Researcher: The target is an enoyl reductase-like protein from Afipia, and the binder is a 76-residue minibinder.

Target sequence: MTRFDVASLTIEGLLERYAQLSIRQGAAADLVKTSLVNRLGDQIYEISKELKRRPDDRGRALMKLFDHPNVQVRLNAARSLMSVFPEEARQQIQAIANSGSYPQSIDAGLYLSSLDGELSDLLRR

Starting design: SFSHHEKAKKAKKVVEPFIEEGDVEALAKAIEEQGLDILELKIVNLMLEYLYLLRGSEEIKEAKELVEAIIKKLQQ

Predicted complex (target, then binder):
């Protein structure tokens, strides 16, 4: 998918593509295919930017993905929404951190620590 | 979540000395000494990813490559 393709998609098409890419990203991460994880992350980010640009939505549609059965989709959607709906996003990320959904629960917990500056207890200097 | 809590604590023990010194060989030794399993190693790799976002140093990149190589070997 190219960047100019995202501008042509409906909101529903963007959500579907976002979910598909996120599922692939989770699988790539489990296999430690780091360059694929990063490339998929870039494409996911471009979709989030397009959803946030749309005047009457501003990214709100990503909240529909909070109920997606795949945990990587839920985590990505919540992280994308931190800049625009931080209370809702944080609640979702905390729920994932408290879940038994490995490894996304650990990823979510580390993400929250990084936001709060608490990584200095684990990751100093 | 609680089954992963103990694994995260073990991963933290391995990463903490690396945070202070950046010594990749010491990290490799700590991994061997603690006997980390694949899941614990994946947690170490997540911690190193967030550290790399903060610092971007060559030592962190080298550490991530080391941990990824160990995980891939164990998965064979």
């Amino acid at each position: 998918m190219t960047r100019f393709d995202v501008a042509s998609l409906t909101i529903e098409g963007l959500l579907e593509r976002y979910a598909q890419l996120s599922i692939r990203q989770g699988a790539a991460a489990d296999l430690v295919k780091t360059s694929l994880v990063n490339r998929l992350g870039d494409q996911i980010y471009e979709i989030s930017k397009e959803l946030k640009r749309r005047p009457d939505d501003r990214g709100r549609a990503l909240m529909k993905l909070f109920d997606h059965p795949n945990v990587q989709v839920r985590l990505n959607a919540a992280r994308s929404l931190m800049s625009v709906f931080p209370e809702e996003a944080r609640q979702q990320i905390q729920a994932i951190a408290n879940s038994g959904s490995y490894p996304q629960s650990i990823d979510a917990g580390l993400y929250l620590s990084s936001l709060d500056g608490e990584l200095s207890d684990l990751l100093r200097r | 979540s609680f089954s992963h809590h103990e694994k995260a604590k073990k991963a933290k023990k391995v990463v903490e000395p690396f945070i202070e010194e950046g010594d990749v060989e010491a990290l490799a030794k700590a991994i061997e000494e603690q006997g980390l399993d694949i899941l614990e190693l994946k947690i170490v790799n997540l911690m190193l990813e967030y550290l790399y976002l903060l610092r971007g140093s060559e030592e962190i990149k080298e550490a991530k490559e080391l941990v990824e190589a160990i995980i891939k070997k164990l998965q064979q």

How does this design sit on the target?

Modeller: The structures and all effects on binding are computed predictions, with no experiment behind them. The binder's helix 3 supplies most of the interface. Its L39, I43, L46 and M47 lie along target Y102, I106, D107 and L110, while its Y50 hydrogen-bonds to target R79 and D107. Helix 1 and the end of helix 3 meet the target's tail around L122 and L123. Binder K42 and, from helix 4, E68 reach another target patch at D30, V32 and T34.

Researcher: What does E68→Y do in the binder's helix 4?

Modeller: The variant is about level with the start by the score. Tyrosine still rests against target V32 but gives up the hydrogen bond to T34, and some contacts lapse elsewhere. That bond seems dispensable, at least when a large side chain covers V32. The start remains the incumbent, the design on which the next change is made.

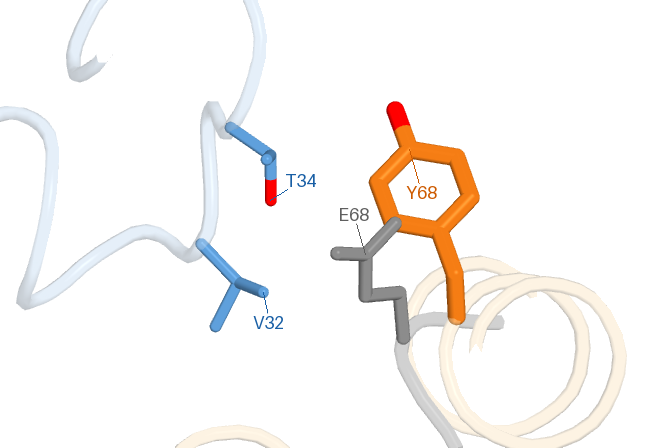
E68→Y beside target V32 and T34, with the old side chain in gray, the new one in orange and target residues in blue. Here and below, any dashes link polar atoms that lie close in one sampled model; some don't hold up in repeat predictions, and the text doesn't count them.

Researcher: And R55→Q, in helix 3?

Modeller: The score shows little difference, so the incumbent stays. Arginine lies against target R125, whereas glutamine finds no lasting partner. That contact between two positively charged side chains apparently contributes little.

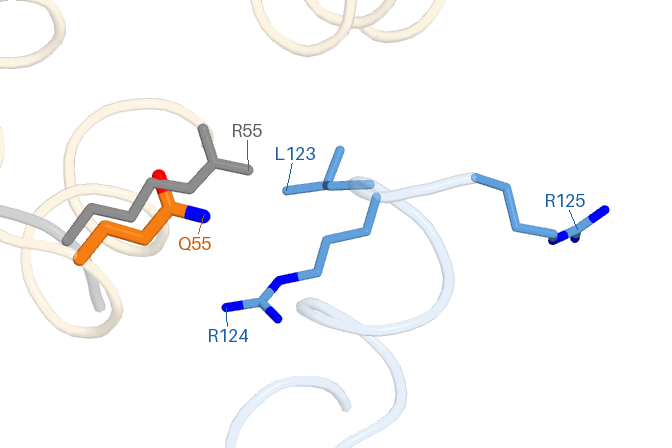
R55→Q with target L123, R124 and R125.

Researcher: What about E20→Y, in helix 1?

Modeller: It is inferior by the score, and E20 is kept. The glutamate has no steady contact here. Tyrosine reaches target R124, while binder R55 leaves target R125. Removing a negative charge near these arginines may cost more than the ring supplies.

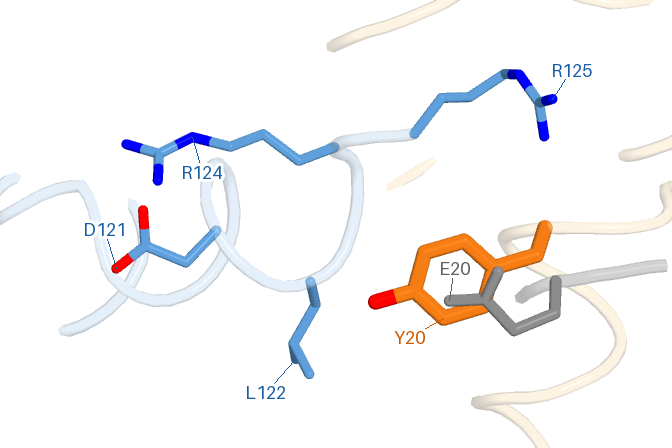
E20→Y near target D121, L122, R124 and R125.

Researcher: How does Y50→E fare, in helix 3?

Modeller: By the score it is far inferior, and it is dropped. The tyrosine hydrogen-bonds to target R79 and to both the side chain and backbone of D107, with its ring against L110 and Y111. With glutamate, the binder cannot be placed reliably. Losing the ring and bringing a negative charge toward D107 are both plausible causes.

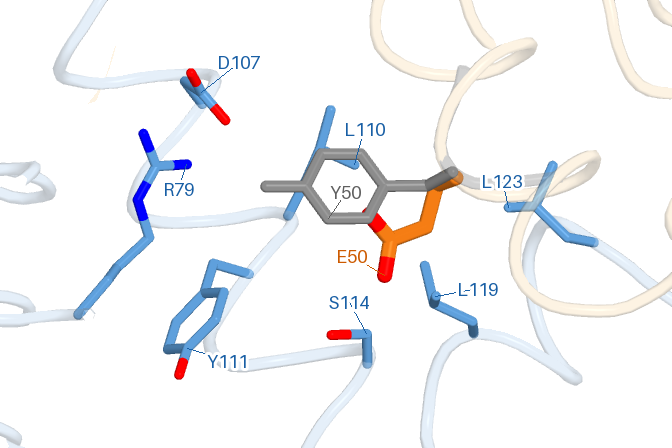
Y50→E laid onto the earlier design's pose, among target residues including R79, D107, L110 and Y111.

Researcher: What comes of K7→M, in helix 1?

Modeller: This variant is superior by the score and becomes the incumbent. Neither side chain touches the target consistently at this stage. Elsewhere, binder E68 settles against target T34 and binder R55 parts from target R125, but these shifts do not clearly explain the gain.

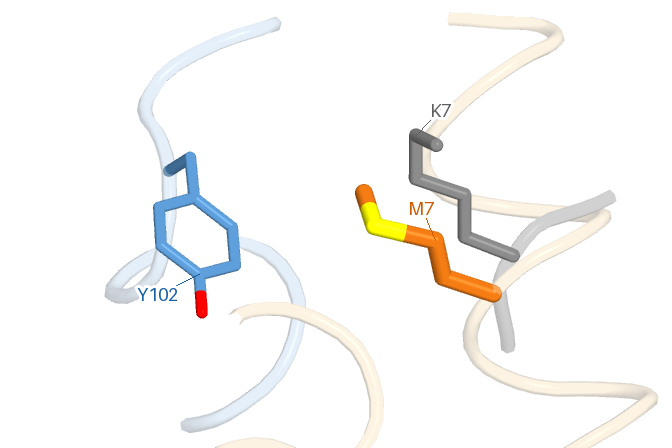
K7→M with target Y102.

Researcher: And its neighbour, A8→V?

Modeller: Valine is superior by the score and is carried forward with M7. Alanine makes no steady contact, whereas valine reaches target I106, so the gain probably comes from covering more hydrophobic surface. Binder M47 and L51 also pick up target L122, although M47 leaves target L110 and binder E68 sits less closely against target T34.

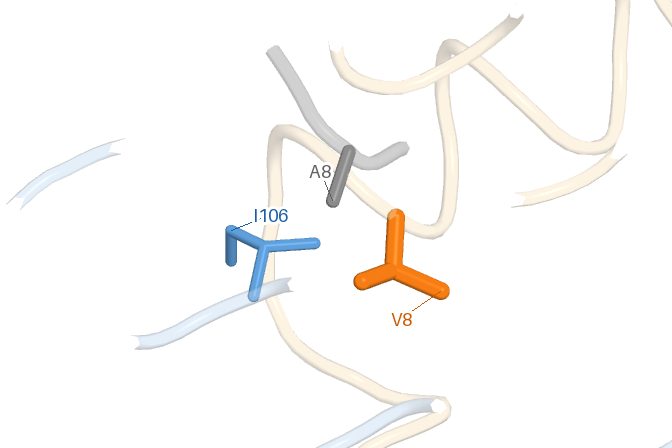
A8→V beside target I106.

Researcher: What happens with H4→D, in the binder's opening loop, together with R55→E?

Modeller: The pair is superior by the score, and both changes join the incumbent. Position 4 has no steady contact just before or after the change, and position 55 loses one with target L123. Meanwhile, binder K12 hydrogen-bonds to the backbone of target L122 and leans on L123, and binder E16 meets target R124, as some packing around L122 is lost. A more negative binder may suit the arginines of the target's tail, but neither change can be credited alone.

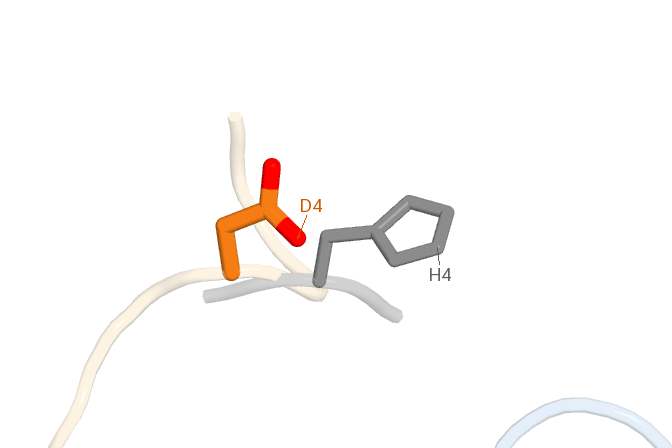
H4→D, with no target residue close enough to be drawn.

Researcher: What does L46→M do, in the middle of helix 3?

Modeller: It leaves the design inferior by the score, so leucine stays. Leucine touches target D107, and methionine touches I106 as well. However, binder K42 loses its packing with target D30, and binder Y50 with target L119. The longer side chain may disturb how the helix sits.

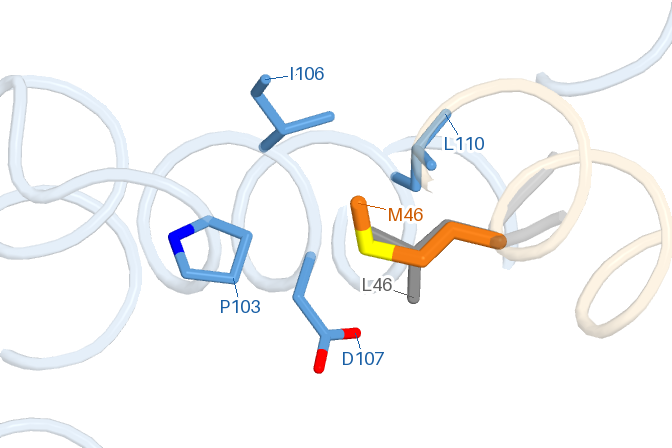
L46→M among target P103, I106, D107 and L110.

Researcher: How about H5→K, in the opening loop?

Modeller: That variant is inferior by the score and is set aside. In the incumbent, H5 lies against target Y102 and hydrogen-bonds to it; lysine does neither. Binder K12 and E16 also lose their recently gained contacts with the target's tail, though others form there. Histidine's compact polar ring probably fits Y102 in a way a flexible lysine cannot.

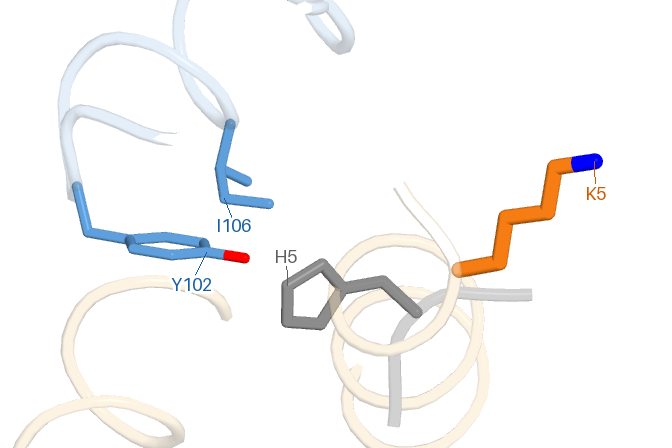
H5→K with target Y102 and I106.

Researcher: And L39→P with L46→F, both in helix 3?

Modeller: Together they are inferior by the score, and neither is kept. L39 touches target Y102 and P103; proline keeps Y102, adding a backbone hydrogen bond, but loses P103. Phenylalanine at 46 keeps target D107 and adds P103. Elsewhere, binder Y50 leaves target L119, and binder Q75 loses its hydrogen bond to the backbone of target D30. The L119 loss echoes L46→M and could reflect crowding, but the proline's share is unknown.

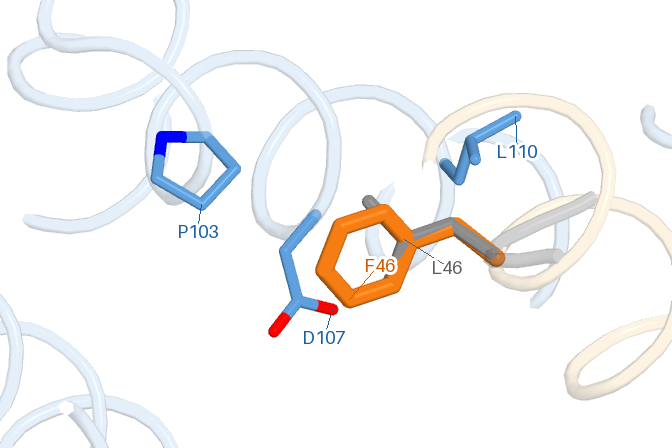
L46→F with target P103, D107 and L110.

Researcher: What is the effect of V8→D, in helix 1?

Modeller: The result is far inferior by the score, and valine stays. Aspartate loses the contact with target I106, while binder K12 disengages from target L122 and L123, and binder L39 from target Y102. Taken with A8→V, this suggests that the spot needs a nonpolar side chain and poorly tolerates a carboxylate, which prefers water.

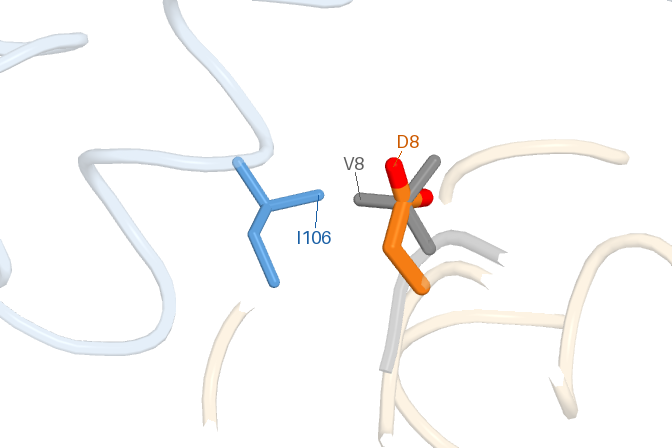
V8→D beside target I106.

Researcher: How does E68→A compare, in helix 4?

Modeller: Alanine is inferior by the score and is not adopted. Glutamate touches target V32 and T34 and hydrogen-bonds to T34, whereas alanine only grazes V32. Since tyrosine loses the same bond at no clear cost, having enough side chain to cover V32 may be what matters most.

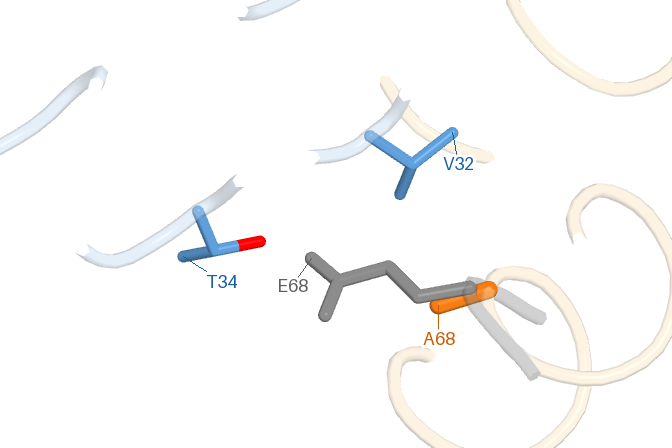
E68→A with target V32 and T34.

Researcher: What about I43→L, in helix 3?

Modeller: It is far inferior by the score, so I43 remains. Isoleucine sits against target I106, and leucine keeps that contact while adding Y102. Despite other new contacts, binder K42 loses its packing and salt bridge with target D30, and binder Y50 loses target L119. The two side chains are the same size, so the different branching may shift the helix away from those partners.

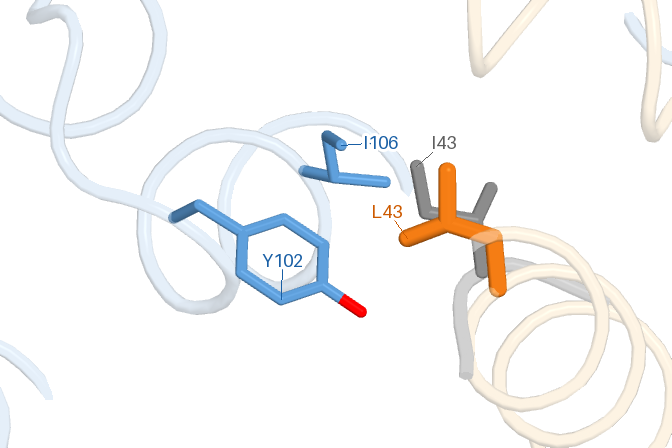
I43→L beside target Y102 and I106.

Researcher: What do V8→L in helix 1 and Q75→M in helix 4 do together?

Modeller: They give a variant that is superior by the score and takes over as the incumbent. Leucine maintains the contact with target I106. Methionine trades glutamine's hydrogen bond to the backbone of target D30 for a nonpolar contact with L31. Binder K12 shifts from target L123 to L122, and binder K42 loses its salt bridge to D30, so that bridge seems not to be essential. Either change could bury more hydrophobic surface, and their effects cannot be separated.

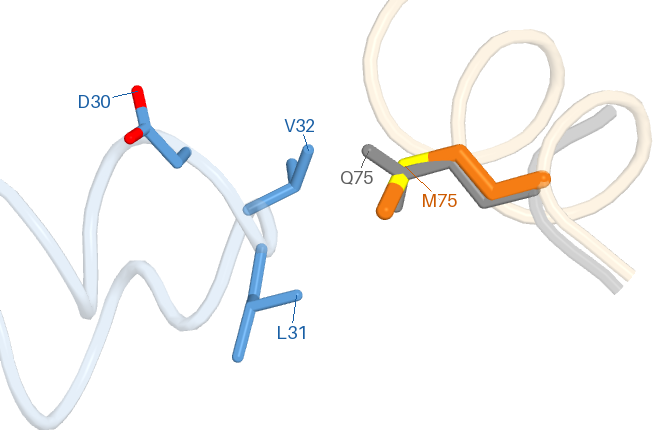
Q75→M with target D30, L31 and V32.

Researcher: And H5→K combined with K12→L, in helix 1?

Modeller: By the score the combination is inferior, and the incumbent stands. Lysine at 5 forfeits histidine's hydrogen bond to target Y102 and its contacts with Y102 and I106. Leucine at 12 touches target L123 instead of L122, and binder F2 comes away from target I106, G109 and L110. H5→K is unfavorable alone and may account for this, leaving the effect of K12→L uncertain.

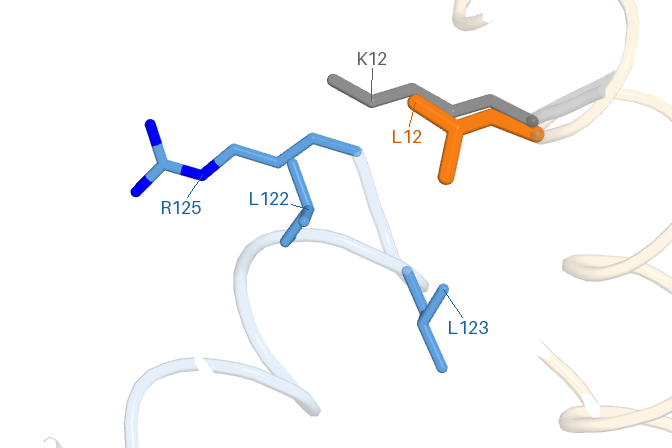
K12→L near target L122, L123 and R125.

Researcher: What does Y50→T do, in helix 3?

Modeller: Threonine is far inferior by the score and is discarded. In the incumbent, Y50 bonds to target R79 and D107 and nestles against L110, Y111 and L119; the variant has no dependable predicted placement. Threonine has a hydroxyl but probably lacks the reach and surface to do this job. As it is neutral, charge repulsion alone cannot explain both losses at this position.

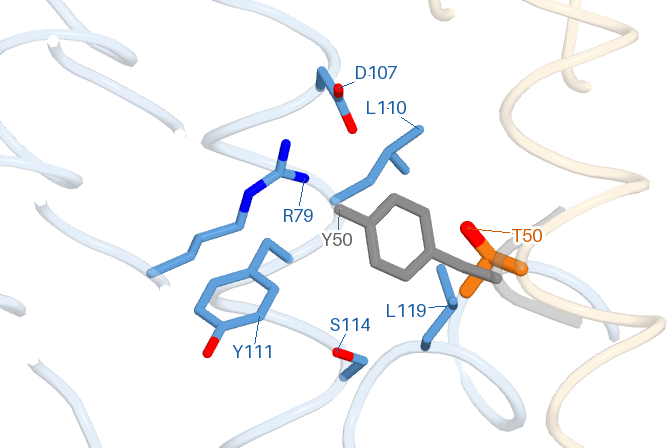
Y50→T superimposed on the earlier design's pose, with target R79, D107, L110, Y111, S114 and L119.

Researcher: Which design is best overall?

Modeller: The one that emerges from V8→L with Q75→M, which is far superior to the start by the score and has a confidently predicted interface. Relative to the start, it carries H4→D, K7→M, A8→L, R55→E and Q75→M.

Final design: SFSDHEMLKKAKKVVEPFIEEGDVEALAKAIEEQGLDILELKIVNLMLEYLYLLEGSEEIKEAKELVEAIIKKLMQ

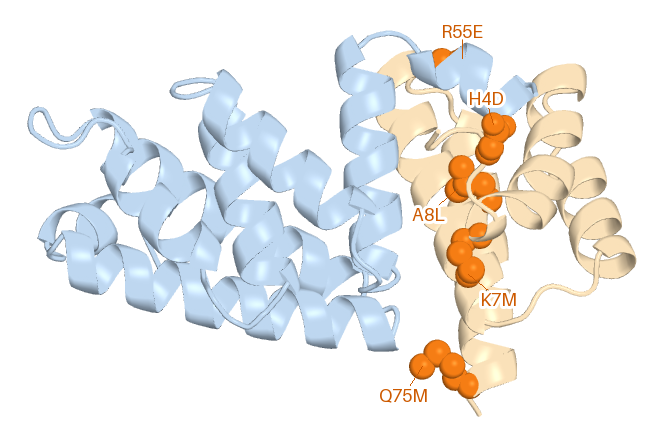
The whole final complex, with the target in pale blue, the binder in pale orange and the side chains that differ from the start as orange spheres.

Researcher: What does this target want from a binder?

Modeller: The predictions favor a tyrosine at binder position 50, reaching target R79 and D107 with its ring against L110 and Y111. Around target Y102 and I106, they favor isoleucine at binder position 43, valine or leucine at 8, and histidine at 5. Methionine is favored at 7 and touches Y102 in the final design, while leucine suits 46, beside target D107.

At the target's L31 to T34 patch, they favor a side chain at binder position 68 large enough to cover V32, and possibly methionine at 75. Near the target's tail, they appear to favor nonpolar contact with L122 and L123 and acidic residues nearby; binder E20 forms a salt bridge with target R124 in the final design.

The predictions argue against replacing the binder's Y50 with a smaller polar residue, putting aspartate at 8 or lysine at 5, shrinking 68 to alanine, or exchanging E20 for tyrosine. They also disfavor altered branching at 43 and a longer side chain at 46, even though both add a contact with the target.